Editing a minibinder against an archaeal GNAT family N-acetyltransferase

Target sequence: MPDDEKIEIRFVEEWNTSEIIELYRQGNWWKEEWDKMGILPLISGSFLFAVAYSVRQNKAVGMGRVISDGVSDGYIQDLVILKDYRGKGLGKTVLKSLVDESVKRGLSWIGLIAEPDTEDFYRMEGFEIMNGHTPMIYTRW

Starting binder: MREEIYESLLREAKAGIREAYANREEEGAEEVMELYIDALIAEREARENGFSDESLERFRRAVEAAVSALEEILLRR

Predicted structure:
């Protein structure tokens, strides 16, 4: 049924909170103790926030964002597609849109930390592993 | 000029959103955040209408309403 469904990539400053929370849940990134009042500042504080909007369903079926101060560097985060929309190239479309708009806005370095076993997806879109670099997280809260 | 007005309003709205979230436990903070949602809906409408004077004025009024509400909760602290 959704094979000919029209999907639009939109860069937004706000979006329906429940739809965004559902996308975070599908990425396994939502903690239930988080305050949903954080969604608007998250969207509006992103350098770019993209939704993959299904015209037929009138809802976001995917998202991704870039964190940046706009000077040179951007970080892609939170790329996710709803389960029923996966396998149709939509993730590639969102990723490419984020990269293209970042370049248009003057960024000259675009990075990300790929989830396990997803590096080939990003290689197909022009990314390479950063040899000799190690992602690290802060743990002394 | 119109682009400068738009960008100034958007910058102000984003700063206010950060401040409202920083004060999210204060009484009235949810209502302030809803006013900022309204402001960013007006922002989108301004972009979709080619930054017409009327649409920019609606965006300005929405930002001003949200800022006024934010200032009231900050003064109570």
């Amino acid at each position: 049924m959704p094979d000919d469904e029209k999907i639009e990539i939109r860069f937004v400053e706000e979006w329906n909170t429940s739809e965004i929370i559902e996308l975070y849940r599908q990425g396994n990134w939502w903690k239930e103790e988080w305050d949903k009042m954080g969604i608007l500042p998250l969207i509006s504080g992103s350098f770019l926030f993209a939704v993959a909007y299904s015209v037929r369903q009138n809802k976001a079926v995917g998202m991704g964002r870039v964190i940046s101060d706009g000077v040179s560097d951007g970080y892609i985060q939170d790329l996710v597609i709803l389960k029923d929309y996966r396998g149709k190239g939509l993730g590639k479309t969102v990723l490419k849109s984020l990269v293209d708009e970042s370049v248009k806005r003057g960024l000259s370095w675009i990075g990300l930390i790929a989830e396990p076993d997803t590096e080939d997806f990003y290689r197909m879109e022009g990314f390479e592993i950063m040899n000799g670099h190690t992602p690290m997280i802060y743990t002394r809260w | 000029m119109r682009e400068e007005i738009y960008e100034s309003l958007l910058r102000e709205a984003k700063a206010g959103i950060r401040e409202a979230y920083a004060n999210r436990e204060e009484e009235g903070a949810e209502e302030v955040m809803e006013l900022y949602i309204d402001a960013l809906i007006a922002e989108r409408e301004a972009r979709e209408n080619g930054f017409s004077d009327e649409s920019l004025e609606r965006f300005r009024r929405a930002v001003e309403a949200a800022v006024s509400a934010l200032e009231e909760i900050l003064l109570r602290r």

All structures here are modeled, so read every effect on binding as a prediction, not a measurement.

1. Problem: The starting binder is the current lead. What follows from changing its leucine 10 to asparagine, methionine 33 to arginine, leucine 40 to phenylalanine and arginine 44 to glycine? Solution: Predicted affinity falls sharply, with no reliable docking. The edits remove a salt bridge to target Glu14 and replace side chains touching target Glu13, Met37, Leu40 and Pro41. Like every losing mutant, this one is discarded.

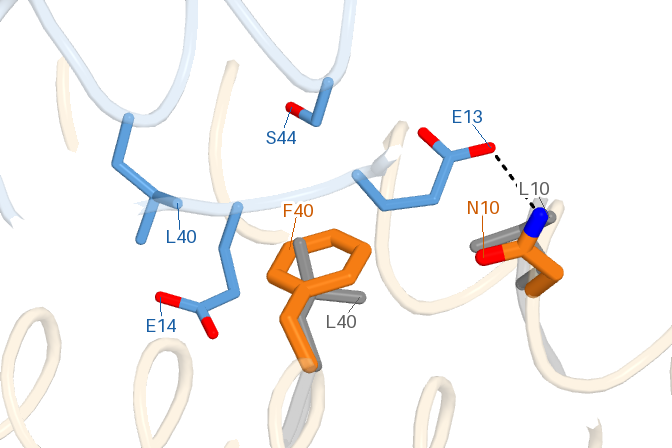
Binder leucine 40 to phenylalanine and leucine 10 to asparagine near target Glu13, Glu14, Leu40 and Ser44 (old side chains gray, new orange, target blue). These views use one predicted model apiece and draw its polar contacts as dashes; some don't hold up in repeat predictions, and the text doesn't count them.

2. Problem: What about lysine 14 to leucine, arginine 24 to methionine, glutamate 43 to alanine and arginine 47 to threonine? Solution: Predicted affinity drops steeply, and placement becomes uncertain. In the current lead, binder Lys14 on helix 1 salt-bridges to target Glu13 and hydrogen-bonds to the target's Ser44 backbone. Leucine's side chain can do neither, which may contribute.

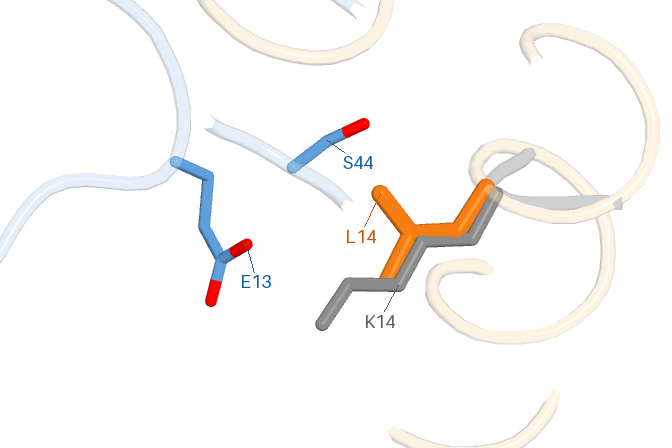
Binder lysine 14 to leucine, overlaid near target Glu13 and Ser44.

3. Problem: How do glutamate 43 to arginine and leucine 75 to arginine fare? Solution: They are predicted to strengthen binding, making this the current lead. On helix 2, binder Glu43 sits near the like-charged target Glu13, whereas Arg43 rests against it, plausibly replacing repulsion with attraction. Binder Ile41 loses contact with target Glu14. Binder position 75 makes no lasting contact, though its effect is not isolated.

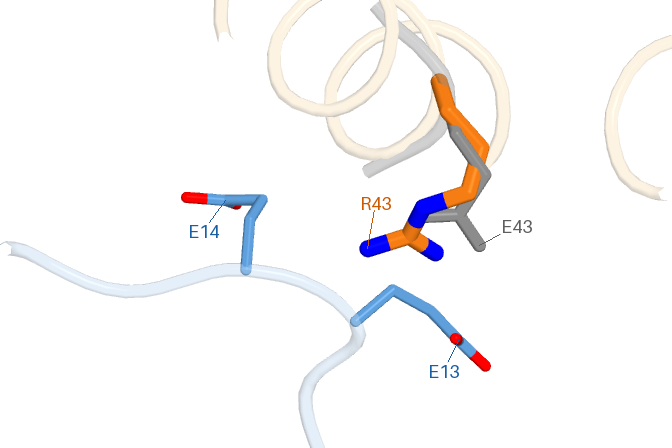
Binder glutamate 43 to arginine beside target Glu13 and Glu14.

4. Problem: What happens with alanine 29 to proline and arginine 43 to tyrosine? Solution: Predicted affinity falls greatly, and no clear pose emerges. Tyrosine removes the positive charge beside target Glu13, while proline may disturb helix 2 where it grazes target Met37.

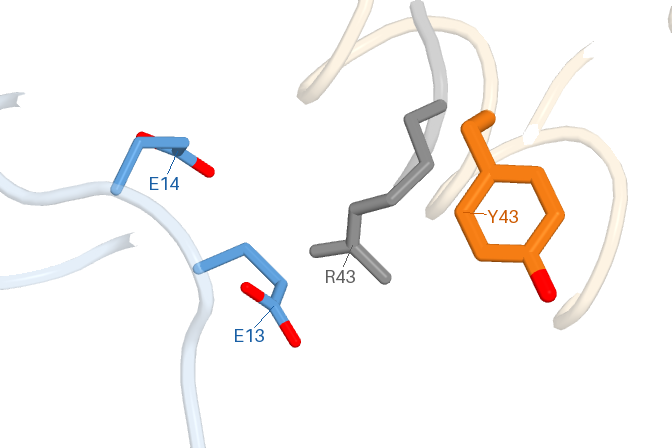
Binder arginine 43 to tyrosine, overlaid near target Glu13 and Glu14.

5. Problem: What do methionine 33 to tryptophan and arginine 44 to lysine do? Solution: The pair is predicted to weaken binding greatly, leaving docking unresolved. Tryptophan may be too bulky where flexible binder Met33 meets target Leu40 and Pro41. Lysine keeps the charge but may reach target Glu14 less well.

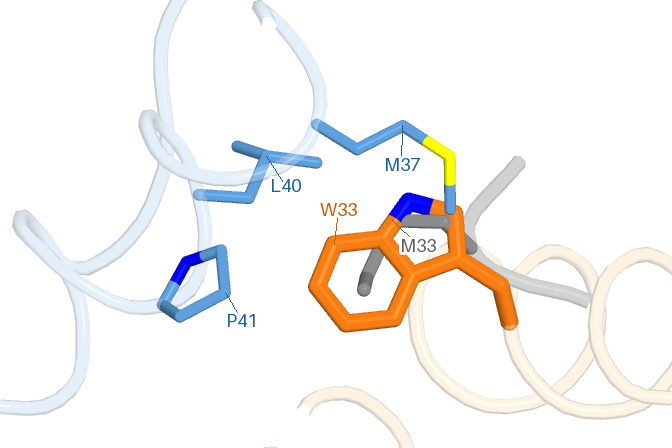
Binder methionine 33 to tryptophan near target Met37, Leu40 and Pro41.

6. Problem: How about lysine 14 to histidine, isoleucine 17 to histidine, arginine 24 to methionine and isoleucine 37 to methionine? Solution: Predicted affinity plunges, without a dependable pose. Mostly neutral histidine is probably a poor partner for target Glu13, and a polar substitute for binder Ile17 against target Leu40 and Pro41.

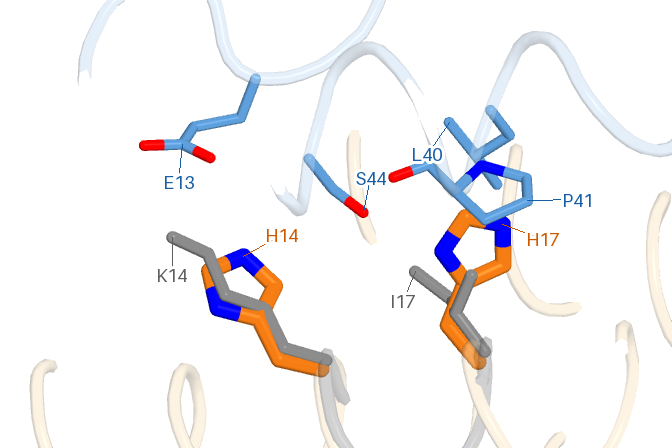
Binder isoleucine 17 and lysine 14 to histidine, overlaid near target Glu13, Leu40, Pro41 and Ser44.

7. Problem: What results from tyrosine 21 to methionine and isoleucine 37 to leucine? Solution: Predicted affinity falls a long way, and the binder docks differently. Binder position 21 leaves target Met37, Gly38 and Pro41 for Met124; binder position 37 leaves target Leu40 for Thr118 and Phe121. The broad tyrosine ring may help anchor the original pose.

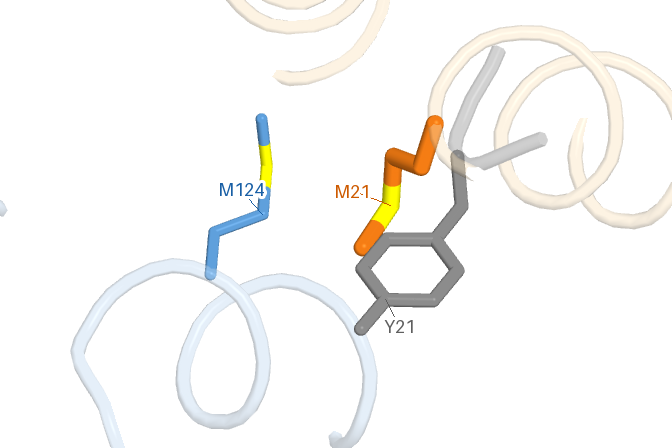
Binder tyrosine 21 to methionine, superimposed near target Met124.

8. Problem: What is the effect of leucine 10 to isoleucine and methionine 33 to tyrosine? Solution: This mutant is predicted to weaken binding severely and has no settled placement. Binder Leu10 only brushes target Glu13, so the likelier cause is a rigid ring replacing methionine against target Leu40 and Pro41.

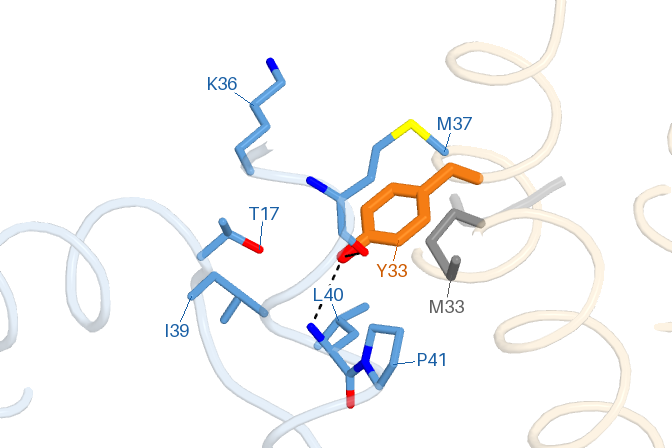
Binder methionine 33 to tyrosine near target Met37, Leu40 and Pro41.

9. Problem: How do isoleucine 17 to valine and leucine 40 to aspartate compare? Solution: Predicted affinity is far lower, and docking is uncertain. Binder Leu40 lies against target Glu13 and Glu14, which would probably repel aspartate. Valine also offers target Leu40 and Pro41 less surface.

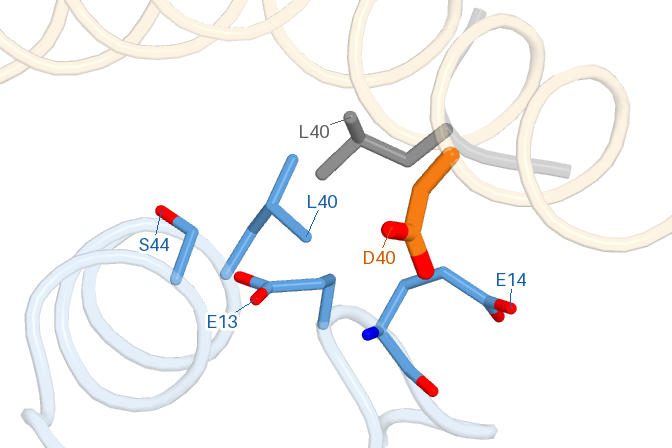
Binder leucine 40 to aspartate, overlaid near target Glu13, Glu14, Leu40 and Ser44.

10. Problem: What if the edits are methionine 33 to arginine and leucine 40 to arginine? Solution: Predicted affinity falls heavily, with no trustworthy pose. Despite the target glutamates near binder position 40, leucine's fit may matter more than charge. Binder Arg33 also brings charge to the nonpolar target Leu40 and Pro41.

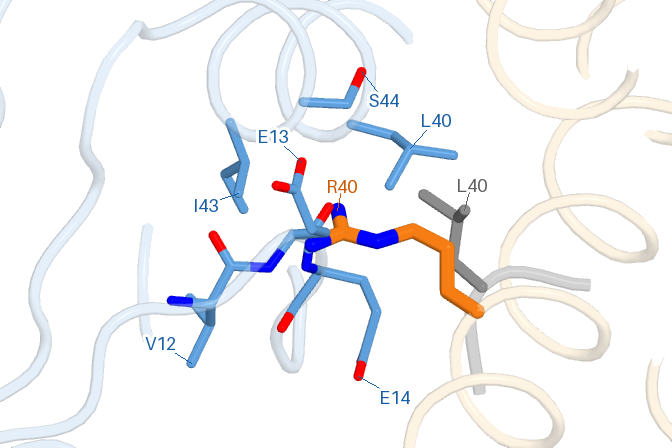
Binder leucine 40 to arginine, overlaid near target Glu13, Glu14, Leu40 and Ser44.

11. Problem: What comes of arginine 24 to aspartate, glutamate 30 to glutamine, leucine 40 to phenylalanine and arginine 43 to isoleucine? Solution: Together they are predicted to weaken binding drastically, and docking becomes unreliable. The first two alter contacts with target Met37; the others add bulk and remove positive charge beside target Glu13. Their effects cannot be separated.

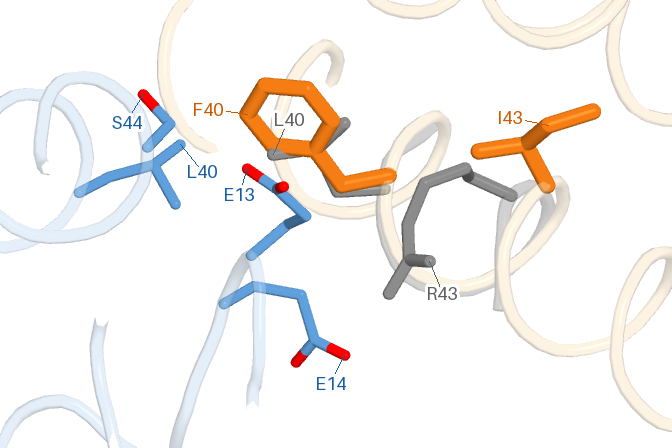
Binder leucine 40 to phenylalanine and arginine 43 to isoleucine, overlaid near target Glu13, Glu14, Leu40 and Ser44.

12. Problem: What about arginine 24 to glutamine, tyrosine 36 to tryptophan, arginine 43 to lysine and arginine 44 to leucine? Solution: Predicted affinity declines sharply, leaving the pose in doubt. Binder Leu44 cannot keep the salt bridge to target Glu14, one plausible cause among several.

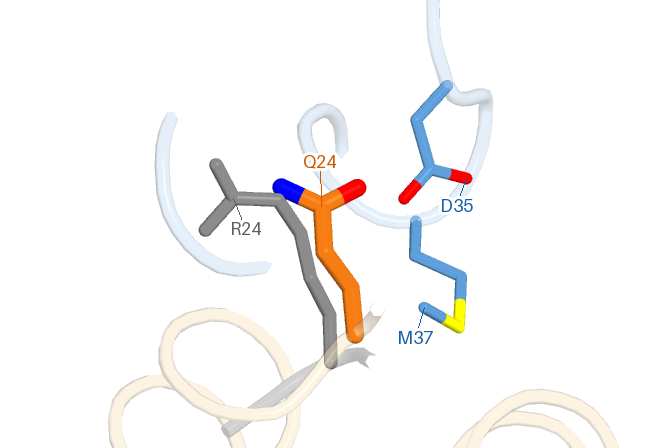
Binder arginine 24 to glutamine near target Asp35 and Met37.

13. Problem: How do tyrosine 36 to phenylalanine and isoleucine 37 to glutamine fare? Solution: Predicted affinity rises greatly, and this mutant becomes the current lead. On helix 2, binder Gln37 keeps isoleucine's contact with target Leu40 and adds a hydrogen bond to the target's Trp15 backbone. Binder Ile41 regains target Glu14, while binder position 36 still only skims target Leu40. The hydrogen bond is the likeliest explanation, though neither edit is tested alone.

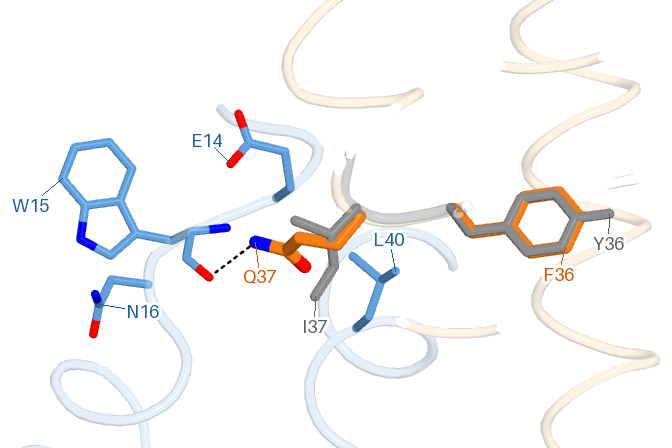
Binder isoleucine 37 to glutamine and tyrosine 36 to phenylalanine near target Glu14, Trp15, Asn16 and Leu40.

14. Problem: What follows from glutamate 7 to arginine, glutamate 19 to isoleucine, glutamate 27 to proline and alanine 65 to lysine? Solution: The set is predicted to strengthen binding and carries forward in the current lead. None of these positions steadily touches the target, before or after, so contacts do not explain the gain.

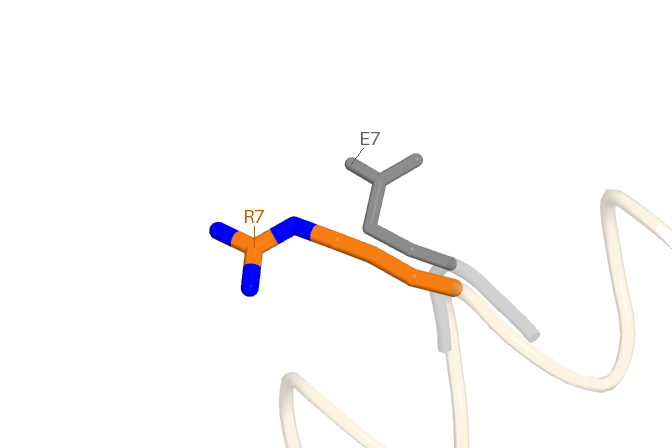
Binder glutamate 7 to arginine, with no target residue close enough to draw.

15. Problem: What do isoleucine 17 to proline, phenylalanine 36 to glutamine, isoleucine 41 to histidine and arginine 47 to tryptophan do? Solution: Predicted affinity falls steeply, despite some new contacts elsewhere. Binder Pro17 still touches target Leu40 and Pro41 but may strain helix 1. Binder position 41 now scarcely reaches target Glu14, and position 47 loses its light touch on target Phe11.

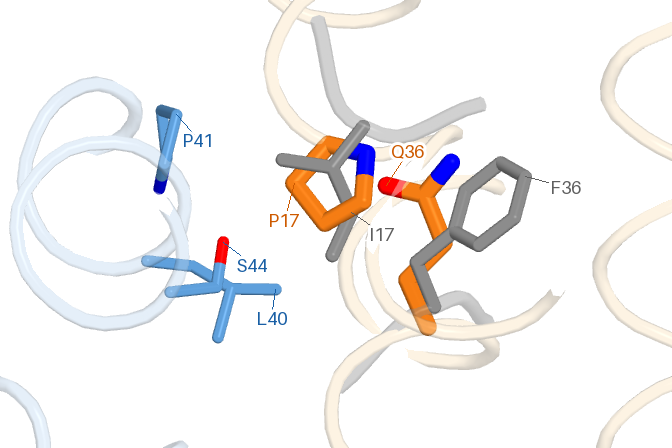
Binder isoleucine 17 to proline and phenylalanine 36 to glutamine near target Leu40, Pro41 and Ser44.

16. Problem: What happens with arginine 24 to methionine and isoleucine 41 to glutamate? Solution: These edits are predicted to weaken binding greatly. Binder Met24, in a loop, keeps target Met37 and adds Asp35, and binder Gln37 gains a hydrogen bond to target Glu14. However, binder Glu41 puts negative charge against that same glutamate, and repulsion may outweigh the additions.

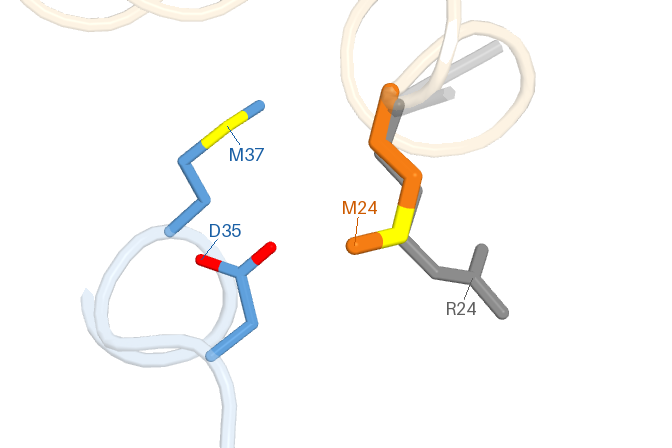
Binder arginine 24 to methionine near target Asp35 and Met37.

17. Problem: How about glutamine 37 to tryptophan and leucine 40 to tyrosine? Solution: Predicted affinity drops far below the current lead's, with no convincing pose. Tryptophan replaces the amide that bonds to target Trp15, and two large rings may crowd the area around target Glu13 and Glu14.

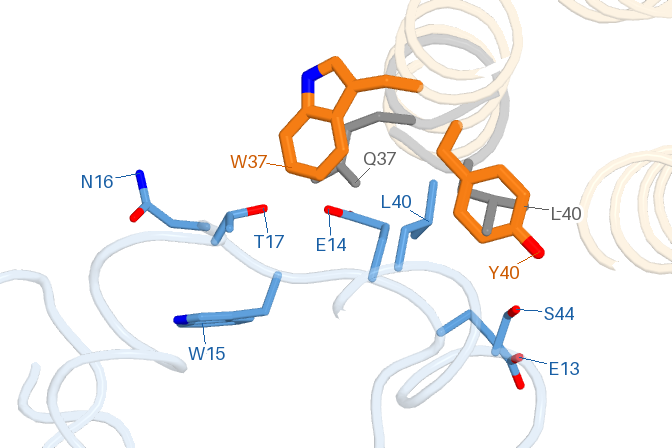
Binder leucine 40 to tyrosine and glutamine 37 to tryptophan near target Glu13, Glu14, Trp15 and Leu40.

18. Problem: What results from isoleucine 17 to leucine and arginine 43 to leucine? Solution: Predicted affinity falls. Binder Leu17 keeps target Leu40 but loses Pro41, and binder Leu43 leaves target Glu13. Although binder Gln37 gains contact with target Glu14, binder Arg44 loses its salt bridge there, and binder Met33 and Leu40 also shed contacts, suggesting a looser fit.

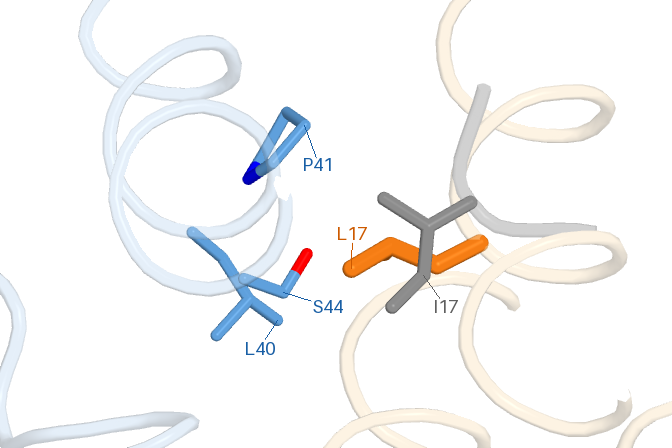
Binder isoleucine 17 to leucine near target Leu40, Pro41 and Ser44.

The best design overall is mutant 14, which includes the edits of mutants 3 and 13. Its interface is confidently modeled, and its predicted affinity is far above the starting binder's.

Final binder: MREEIYRSLLREAKAGIRIAYANREEPGAEEVMELFQDALIARREARENGFSDESLERFRRAVEKAVSALEEILRRR

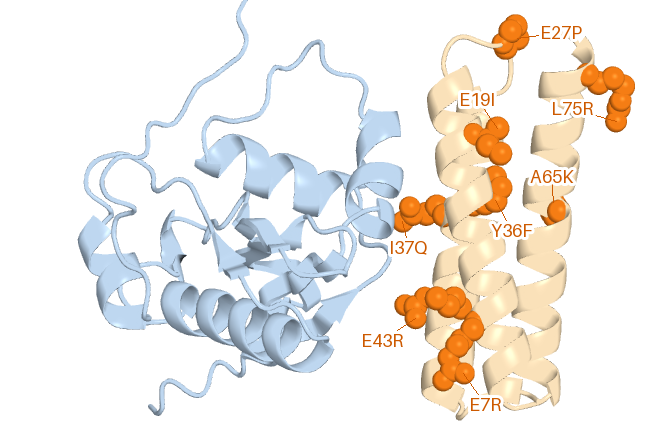
The final complex, with the target pale blue, the binder pale orange and changed side chains as orange spheres.

For this target, the predictions favor covering the helical patch of Met37, Gly38, Leu40 and Pro41 with the binder's branched Ile17, aromatic Tyr21 and flexible Met33, flanked by its Arg24 and Glu30. At the target's acidic Glu13 and Glu14, they favor positive charge from binder Lys14, Arg43 and Arg44, with aliphatic packing from binder Leu40 and Ile41. Binder position 37 does best with glutamine, whose amide reaches the target's Trp15 backbone.

They disfavor acidic side chains at binder positions 40, 41 and 43, rings or arginine at 33 and 40, proline within the contacting helices, and loss of the salt bridges. Because every mutant combines edits, these preferences for individual positions remain inferences.